The target is the ribonuclease P protein component from Candidatus Falkowbacteria.

Target sequence: MLKKENRLTKEKEIENVFKKGKSSFDKTIGVKALPTKRSVSRFCIVISSKVSKKAVIRNKKKRQLREIIRLNLSKLEPGFDFFILGLPRIAGADYHEMEKSLSQHFKRLEVTKSFK

Starting minibinder: MRELIEKYAERHGESEDYVDPVEFIFDDAWDQYQLRKARGEEDDDEDDEDDEDDEDGEMSKREYRILRRARNAMLEIFRKEMPEEYERMRREYQ

Modelled complex:
């Protein structure tokens, strides 16, 4: 579960992520990221209806993505707005595959903190 | 539509993995629009509530609005940056 301060909810702000954000996509997860002037990062998560017609499946994937983000938040640079899209291959992915995909996207987008 | 997405991706250095996901956003937004139009629902811009769970066969109202706005944002970019391709696409879909 993400804290309220880490939730990206305003539709116009999400629209800006689409217009101006950098993208990293694979067949499981798509990520768009936009730097902001805020001191915290915020996330919006949507699961494509092409993943499953069953809401229970899509809602489970949303909860899994939220948990991955929550557990890894301290490893990410602050001050980004993220849009995260669950794509059809996510239906067959387990938690570890989802975590690996999302972590690779964050690395490609250069939003991970530089630690030794 | 796919042609426009492909050209945008090429111009902006996006990978080939960009095209299918963006096309899915367009398809999702369109399918949800048609479903809601068939039920007589009007678009509503005043929903600031937290995420609702999805229902079988459809996305939540909030997620639909997000995808609709995402689609419209991308269309506006296409219209501004690739006007000839955008207009050709509009004619073909009529």
């Amino acid at each position: 579960m993400l804290k309220k301060e880490n939730r990206l909810t305003k539709e116009k702000e999400i629209e800006n992520v689409f217009k101006k954000g950098k993208s990293s996509f694979d067949k499981t997860i798509g990520v768009k990221a936009l730097p902001t002037k805020r001191s915290v990062s915020r996330f919006c998560i949507v699961i494509s209806s092409k993943v499953s017609k069953k809401a229970v499946i899509r809602n489970k994937k949303k909860r899994q993505l939220r948990e991955i983000i929550r557990l890894n938040l301290s490893k990410l640079e602050p001050g980004f707005d993220f849009f995260i899209l669950g794509l059809p291959r996510i239906a067959g992915a387990d938690y570890h595959e989802m975590e690996k995909s999302l972590s690779q996207h964050f690395k490609r987008l250069e939003v991970t903190k530089s630690f030794k | 539509m796919r042609e426009l997405i492909e050209k945008y991706a090429e111009r902006h250095g996006e990978s080939e993995d960009y095209v299918d996901p963006v096309e899915f956003i367009f398809d999702d937004a369109w399918d949800q629009y048609q479903l809601r139009k068939a039920r007589g629902e009007e678009d509503d811009d005043e929903d600031d509530e937290d995420d609702e769970d999805d229902e079988d066969g459809e996305m939540s109202k909030r997620e639909y609005r997000i995808l609709r706005r995402a689609r419209n944002a991308m269309l506006e970019i296409f219209r501004k940056e690739m006007p000839e391709e955008y207009e050709r696409m509009r004619r073909e879909y009529q």

Every structure and binding outcome here is computed, and none has been measured.

The first candidate combines Asp28Ser and Gly57Tyr. Asp28, in the binder's second helix, hydrogen-bonds to target Ser48 and Ser49 and forms a salt bridge with target Lys50. Gly57, in the binder's long loop, makes a backbone hydrogen bond with target Lys53. The predicted binding call is a large loss. The variant cannot be placed reliably, so neither edit can be singled out, though serine would lack aspartate's charge and reach. The starting design remains the incumbent, the best so far and the basis for the next candidate.

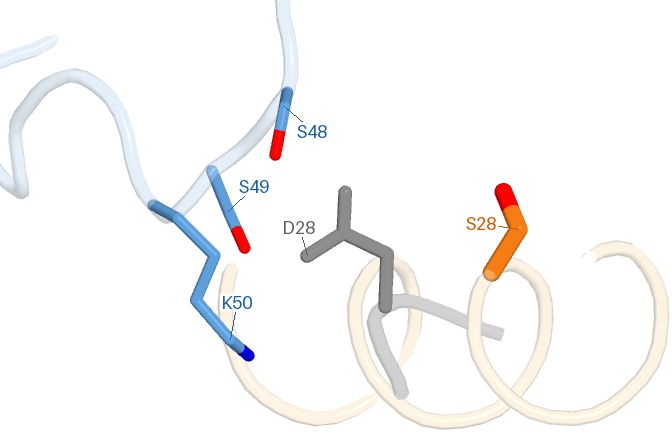
Asp28Ser is laid onto the earlier pose beside target Ser48, Ser49 and Lys50, with the old side chain gray, the new one orange and target residues blue. The close-ups each come from a single predicted structure, whose polar contacts are dashed; the discussion ignores those that don't recur across predictions.

Arg65His changes a third-helix residue that rests against target Glu11. Predicted affinity seems about the same as the incumbent's. Histidine only grazes Glu11, and contacts elsewhere are both gained and lost, perhaps cancelling out. Arg65 stays.

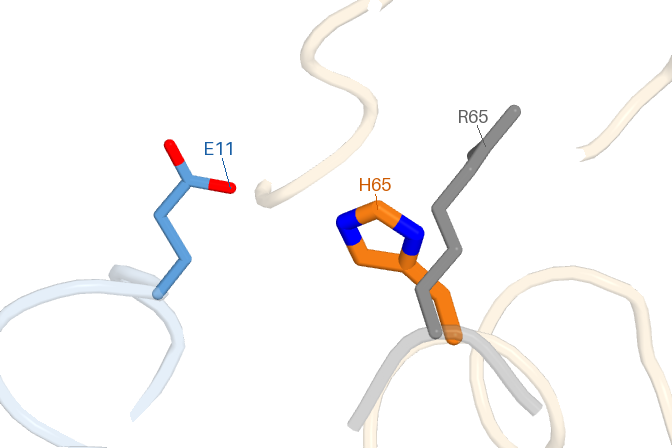
Arg65His is shown with target Glu11.

Ala70Leu enlarges a third-helix side chain that touches target Phe18. In this variant, the modelled bond with the target is far stronger than in the incumbent. Leucine reaches target Glu15, Phe18 and Phe83, probably filling hydrophobic space that alanine leaves empty. The binder also shifts, bringing its Glu14 to target Ser23 and Lys32. This candidate becomes the incumbent.

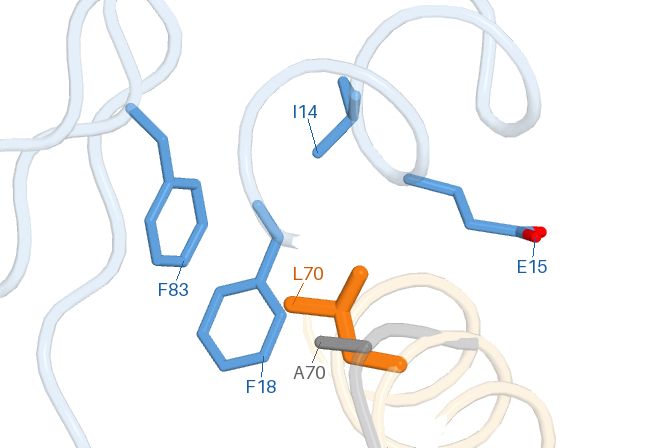
Ala70Leu is shown among target Ile14, Glu15, Phe18 and Phe83.

Next come Pro21Gly and Arg62His. Pro21, in the second helix, lies against target Phe25 and Leu87, while Arg62, in the third, hydrogen-bonds to the backbone of target Leu8. Together, the edits are predicted to make the design bind better. Glycine keeps only faint contact, histidine sits against target Thr9 and hydrogen-bonds to its backbone, and binder Asp17 meets target Phe25 and Asp26. Removing proline may relax the helix, or histidine may fit better, but the effects cannot be separated. Both edits are carried forward.

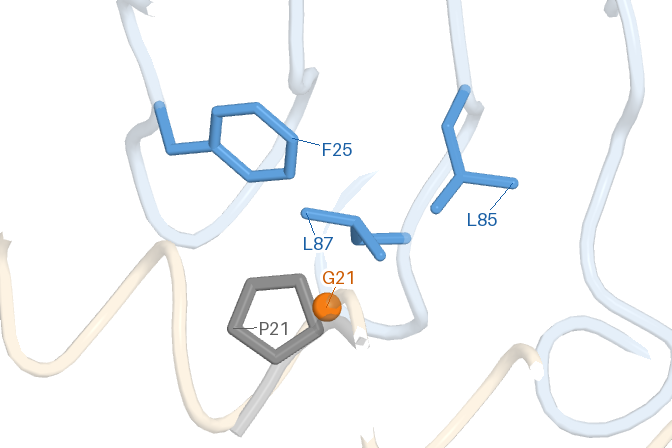
Pro21Gly is shown with target Phe25, Leu85 and Leu87.

Asp56Glu lengthens a loop residue that hydrogen-bonds to the backbone of target Ala55. Here the computed call is that binding is flat. Glutamate finds no lasting partner, which suggests that the lost bond contributes little. The incumbent stands.

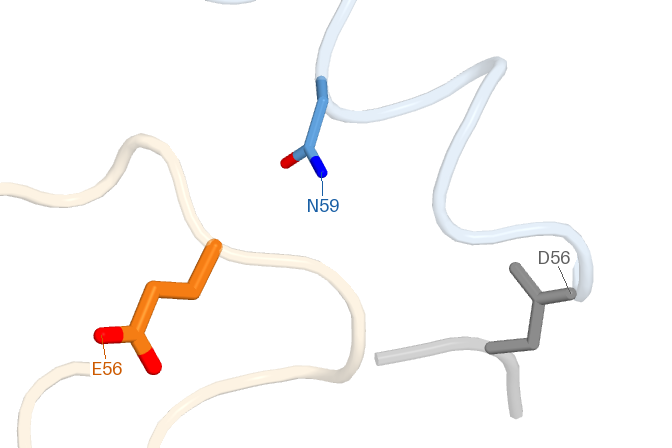
Asp56Glu is shown near target Asn59, with the old binder laid onto the new pose.

Tyr18Phe and Glu49Asp alter a second-helix ring touching target Phe25 and a loop residue salt-bridged to target Lys10. The modelled interaction keeps roughly the incumbent's strength. Phenylalanine retains the Phe25 contact and adds target Lys32, while aspartate loses the bridge. Neither the hydroxyl nor that charge pair appears essential, and neither edit is kept.

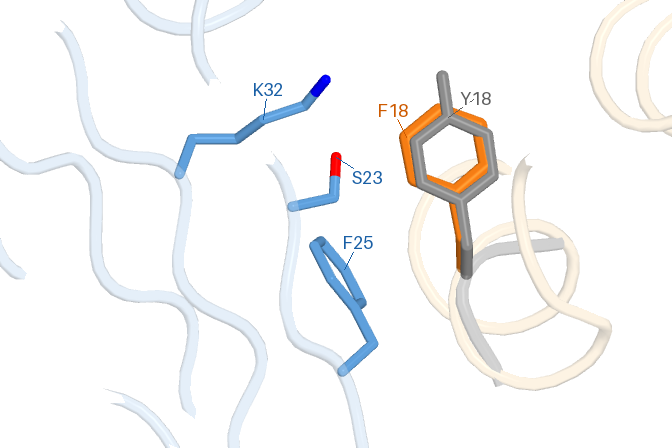
Tyr18Phe is shown with target Ser23, Phe25 and Lys32.

Asp28Pro replaces the aspartate that hydrogen-bonds to target Ser48 and Ser49, including the latter's backbone. The predicted call is a large loss. Proline merely leans on target Lys50, the pose shifts, and binder Asp31 loses its salt bridge to that lysine. Proline has no carboxylate to accept these bonds and may also distort the helix. The carboxylate is likewise missing from the Asp28Ser candidate, a plausible common cause. Asp28 stays.

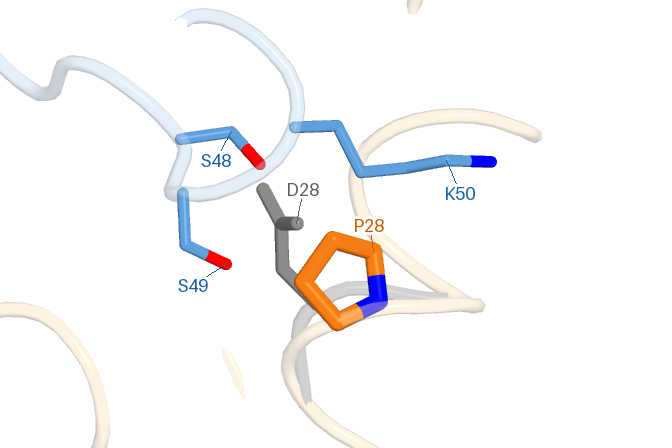
Asp28Pro is shown with target Ser48, Ser49 and Lys50.

Glu3Asp and Leu4Met fall in the binder's first helix, where neither original residue has a steady partner on the target. Affinity, as computed, seems unchanged from the incumbent's. The new residues also stay off the interface, which probably explains the result. Neither is adopted.

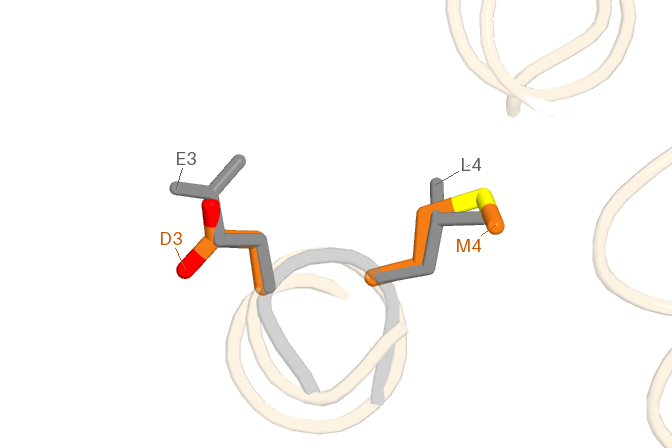
Glu3Asp and Leu4Met are shown with no target residue near enough to draw.

Leu70Pro changes the leucine now nestled among target Ile14, Glu15, Phe18 and Phe83. In this variant, the predicted bond is far weaker than in the incumbent. Proline reaches only the two phenylalanines, and binder Glu14 loses its hydrogen bond to target Ser23. Poorer filling and a disturbed third helix are likely causes, since proline lacks the amide hydrogen that a helix uses. The incumbent holds.

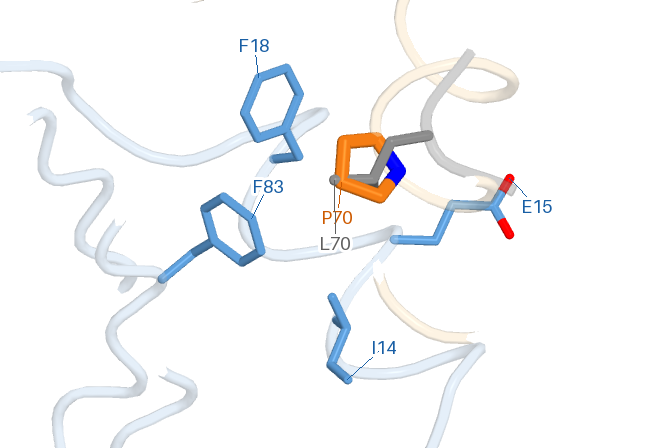
Leu70Pro is shown among target Ile14, Glu15, Phe18 and Phe83.

Gly57Trp and Leu70Trp replace the loop glycine bonded to target Lys53's backbone and that same leucine. The pair is expected to make the design bind worse. Trp57 only brushes Lys53. Trp70 keeps target Phe18 and Phe83 but trades Ile14 and Glu15 for Lys32 and Leu85, while binder Ile25 and Met74 lose touch with Phe18. The bulky ring may crowd out its neighbours, though the loop edit could contribute too. Both are dropped.

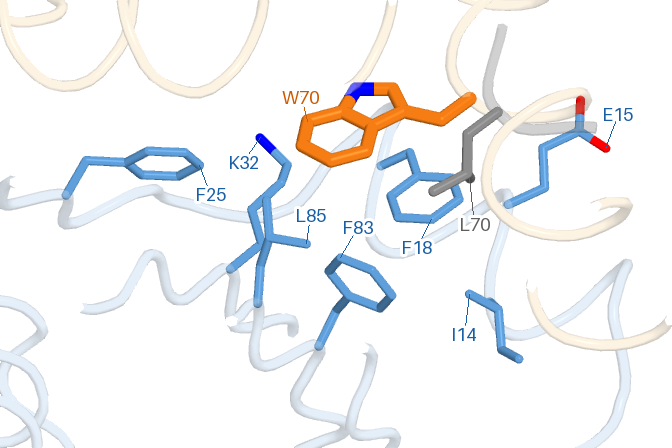
Leu70Trp is shown with target Ile14, Glu15, Phe18, Phe25, Lys32, Phe83 and Leu85.

Glu55Gln accompanies Arg69Asn. In the loop, Glu55's backbone hydrogen-bonds to target Arg58. In the third helix, Arg69 lies along target Glu11, Lys12 and Glu15, forming a salt bridge with the last. The call here is that predicted binding is flat. Glutamine preserves the backbone bond, which needs no particular side chain, and asparagine hydrogen-bonds to Glu11, perhaps offsetting the lost bridge. The incumbent is unchanged.

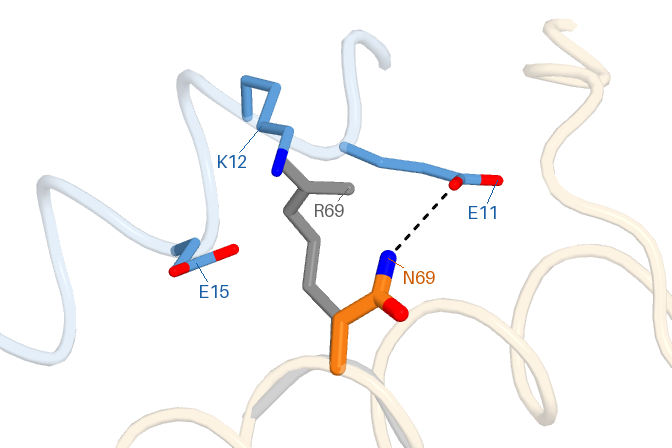
Arg69Asn is shown with target Glu11, Lys12 and Glu15.

Another candidate pairs Glu52Tyr with Leu70Trp. Glu52, in the loop, skims target Arg66, and Leu70 occupies the patch around target Phe18. The modelled interaction loses strength against the incumbent. Tyrosine hardly reaches target Lys62, while tryptophan again gives up target Ile14 and Glu15, and binder Ile25 again leaves Phe18. The repetition points to tryptophan being too large, although it is not tested alone. Neither edit is kept.

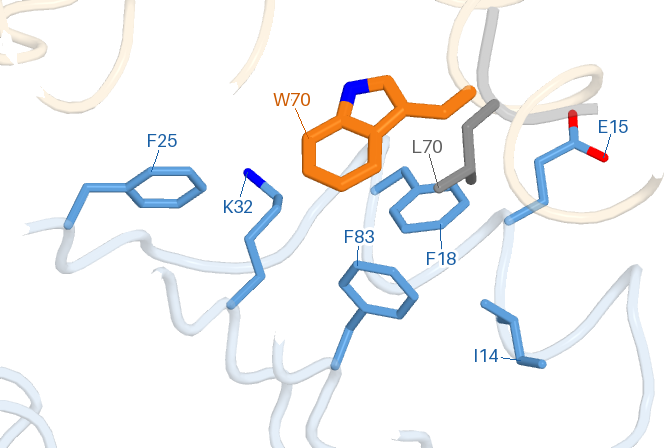
Leu70Trp is shown with target Ile14, Glu15, Phe18, Phe25, Lys32 and Phe83.

Tyr18Phe now comes alone, at the ring resting on target Phe25. Predicted affinity seems to match the incumbent's. Phenylalanine again touches target Phe25 and Lys32, suggesting that either aromatic ring serves. Tyr18 stays.

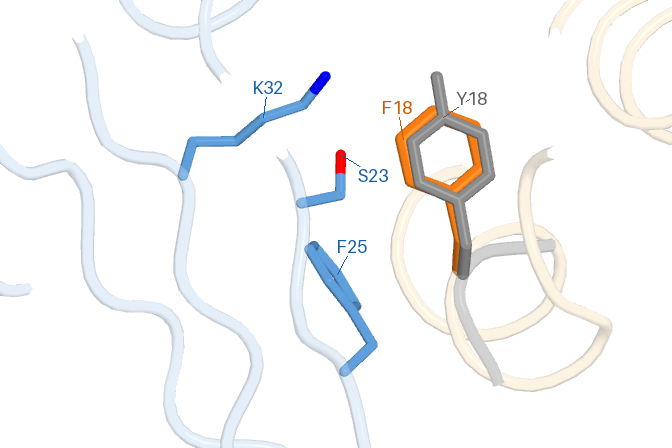
Tyr18Phe is shown beside target Ser23, Phe25 and Lys32.

Phe24Val and Glu63Ser shrink two side chains. Phe24, in the second helix, contacts target Lys50 and Pro88, and Glu63, in the third, forms a salt bridge with target Lys62. In this variant, the computed bond is stronger than in the incumbent. Valine settles against target Leu87 and Pro88, while serine makes little contact. Binder Asp51 gains salt bridges to target Lys62 and Arg66, and binder Ile66 meets target Val46. Smaller side chains may allow a closer fit, but neither edit can be credited alone. Both join the incumbent.

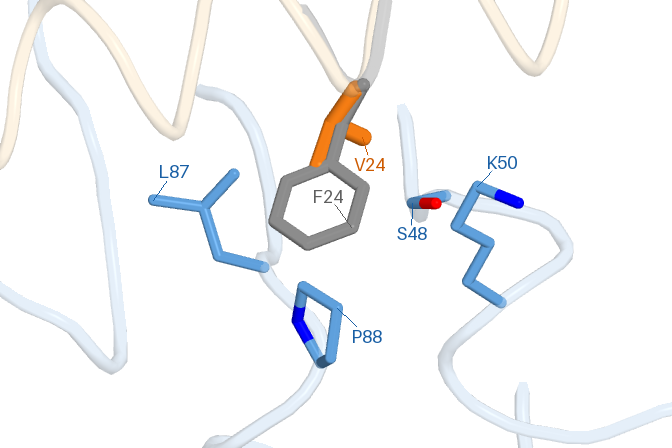
Phe24Val is shown with target Ser48, Lys50, Leu87 and Pro88.

Asp27Glu extends a second-helix residue in glancing contact with target Lys50. The design is predicted to bind no differently. Glutamate remains just as peripheral. Binder Asp51 loses both salt bridges, hinting that they count for little. The edit is set aside.

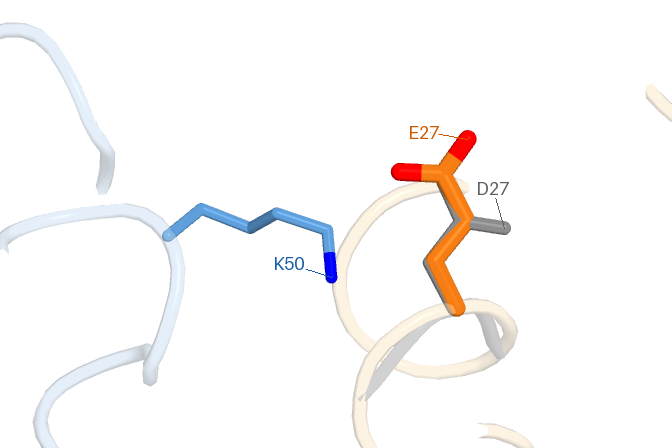
Asp27Glu is shown with target Lys50.

Val24Ile and Asp48Leu change the valine against target Leu87 and Pro88 and a loop residue that grazes target Lys10. The modelled call is that binding is flat. Isoleucine keeps valine's partners and adds target Lys50, while leucine only skims target Thr9. Binder position 24 apparently accepts either branched side chain. The incumbent stands.

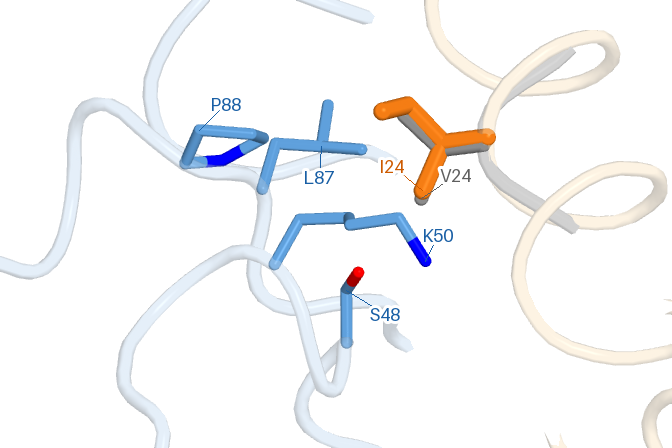
Val24Ile is shown with target Ser48, Lys50, Leu87 and Pro88.

Glu14Met and Leu70Lys replace a loop glutamate hydrogen-bonded to target Ser23 and the leucine among target Ile14, Glu15, Phe18 and Phe83. The predicted interaction loses strength against the incumbent. Methionine finds no stable contact, and lysine keeps only Phe18 while bringing its positive charge near target Lys32. Repulsion and poorer packing are plausible causes, as is the lost hydrogen bond. Neither edit is kept.

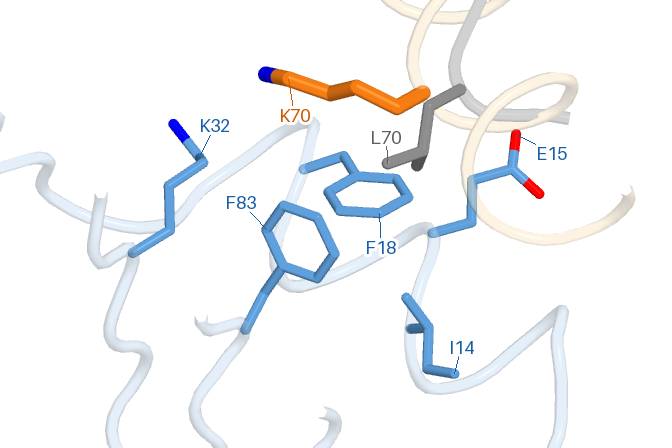
Leu70Lys is shown with target Ile14, Glu15, Phe18, Lys32 and Phe83.

The best design overall carries Pro21Gly, Phe24Val, Arg62His, Glu63Ser and Ala70Leu, and is predicted to bind far better than the start.

Final sequence: MRELIEKYAERHGESEDYVDGVEVIFDDAWDQYQLRKARGEEDDDEDDEDDEDDEDGEMSKHSYRILRRLRNAMLEIFRKEMPEEYERMRREYQ

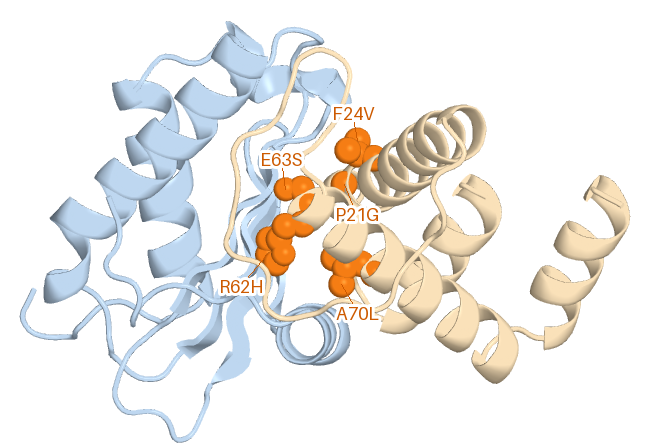
The whole final complex shows the target in pale blue and the binder in pale orange, with side chains that differ from the start as orange spheres.

Against this target, the predictions most clearly favor two binder features. One is a medium-sized hydrophobic residue, leucine, at position 70, against target Ile14, Phe18 and Phe83, with binder Ile25 and Met74 also closing around Phe18. The other is aspartate at position 28, hydrogen-bonding to target Ser48 and Ser49. On the evidence of paired edits, they also favor glycine at binder position 21 with histidine at 62, and a compact branched residue at 24 with serine at 63.

Either tyrosine or phenylalanine suits binder position 18, and the edits tried at 65, 69 and the long loop's acidic residues make little predicted difference. The predictions disfavor proline at 28 or 70, and designs with a tiny, very bulky or positively charged residue at 70. Binder Gly57 is prudent to keep, although its aromatic replacements appear only alongside other suspect edits.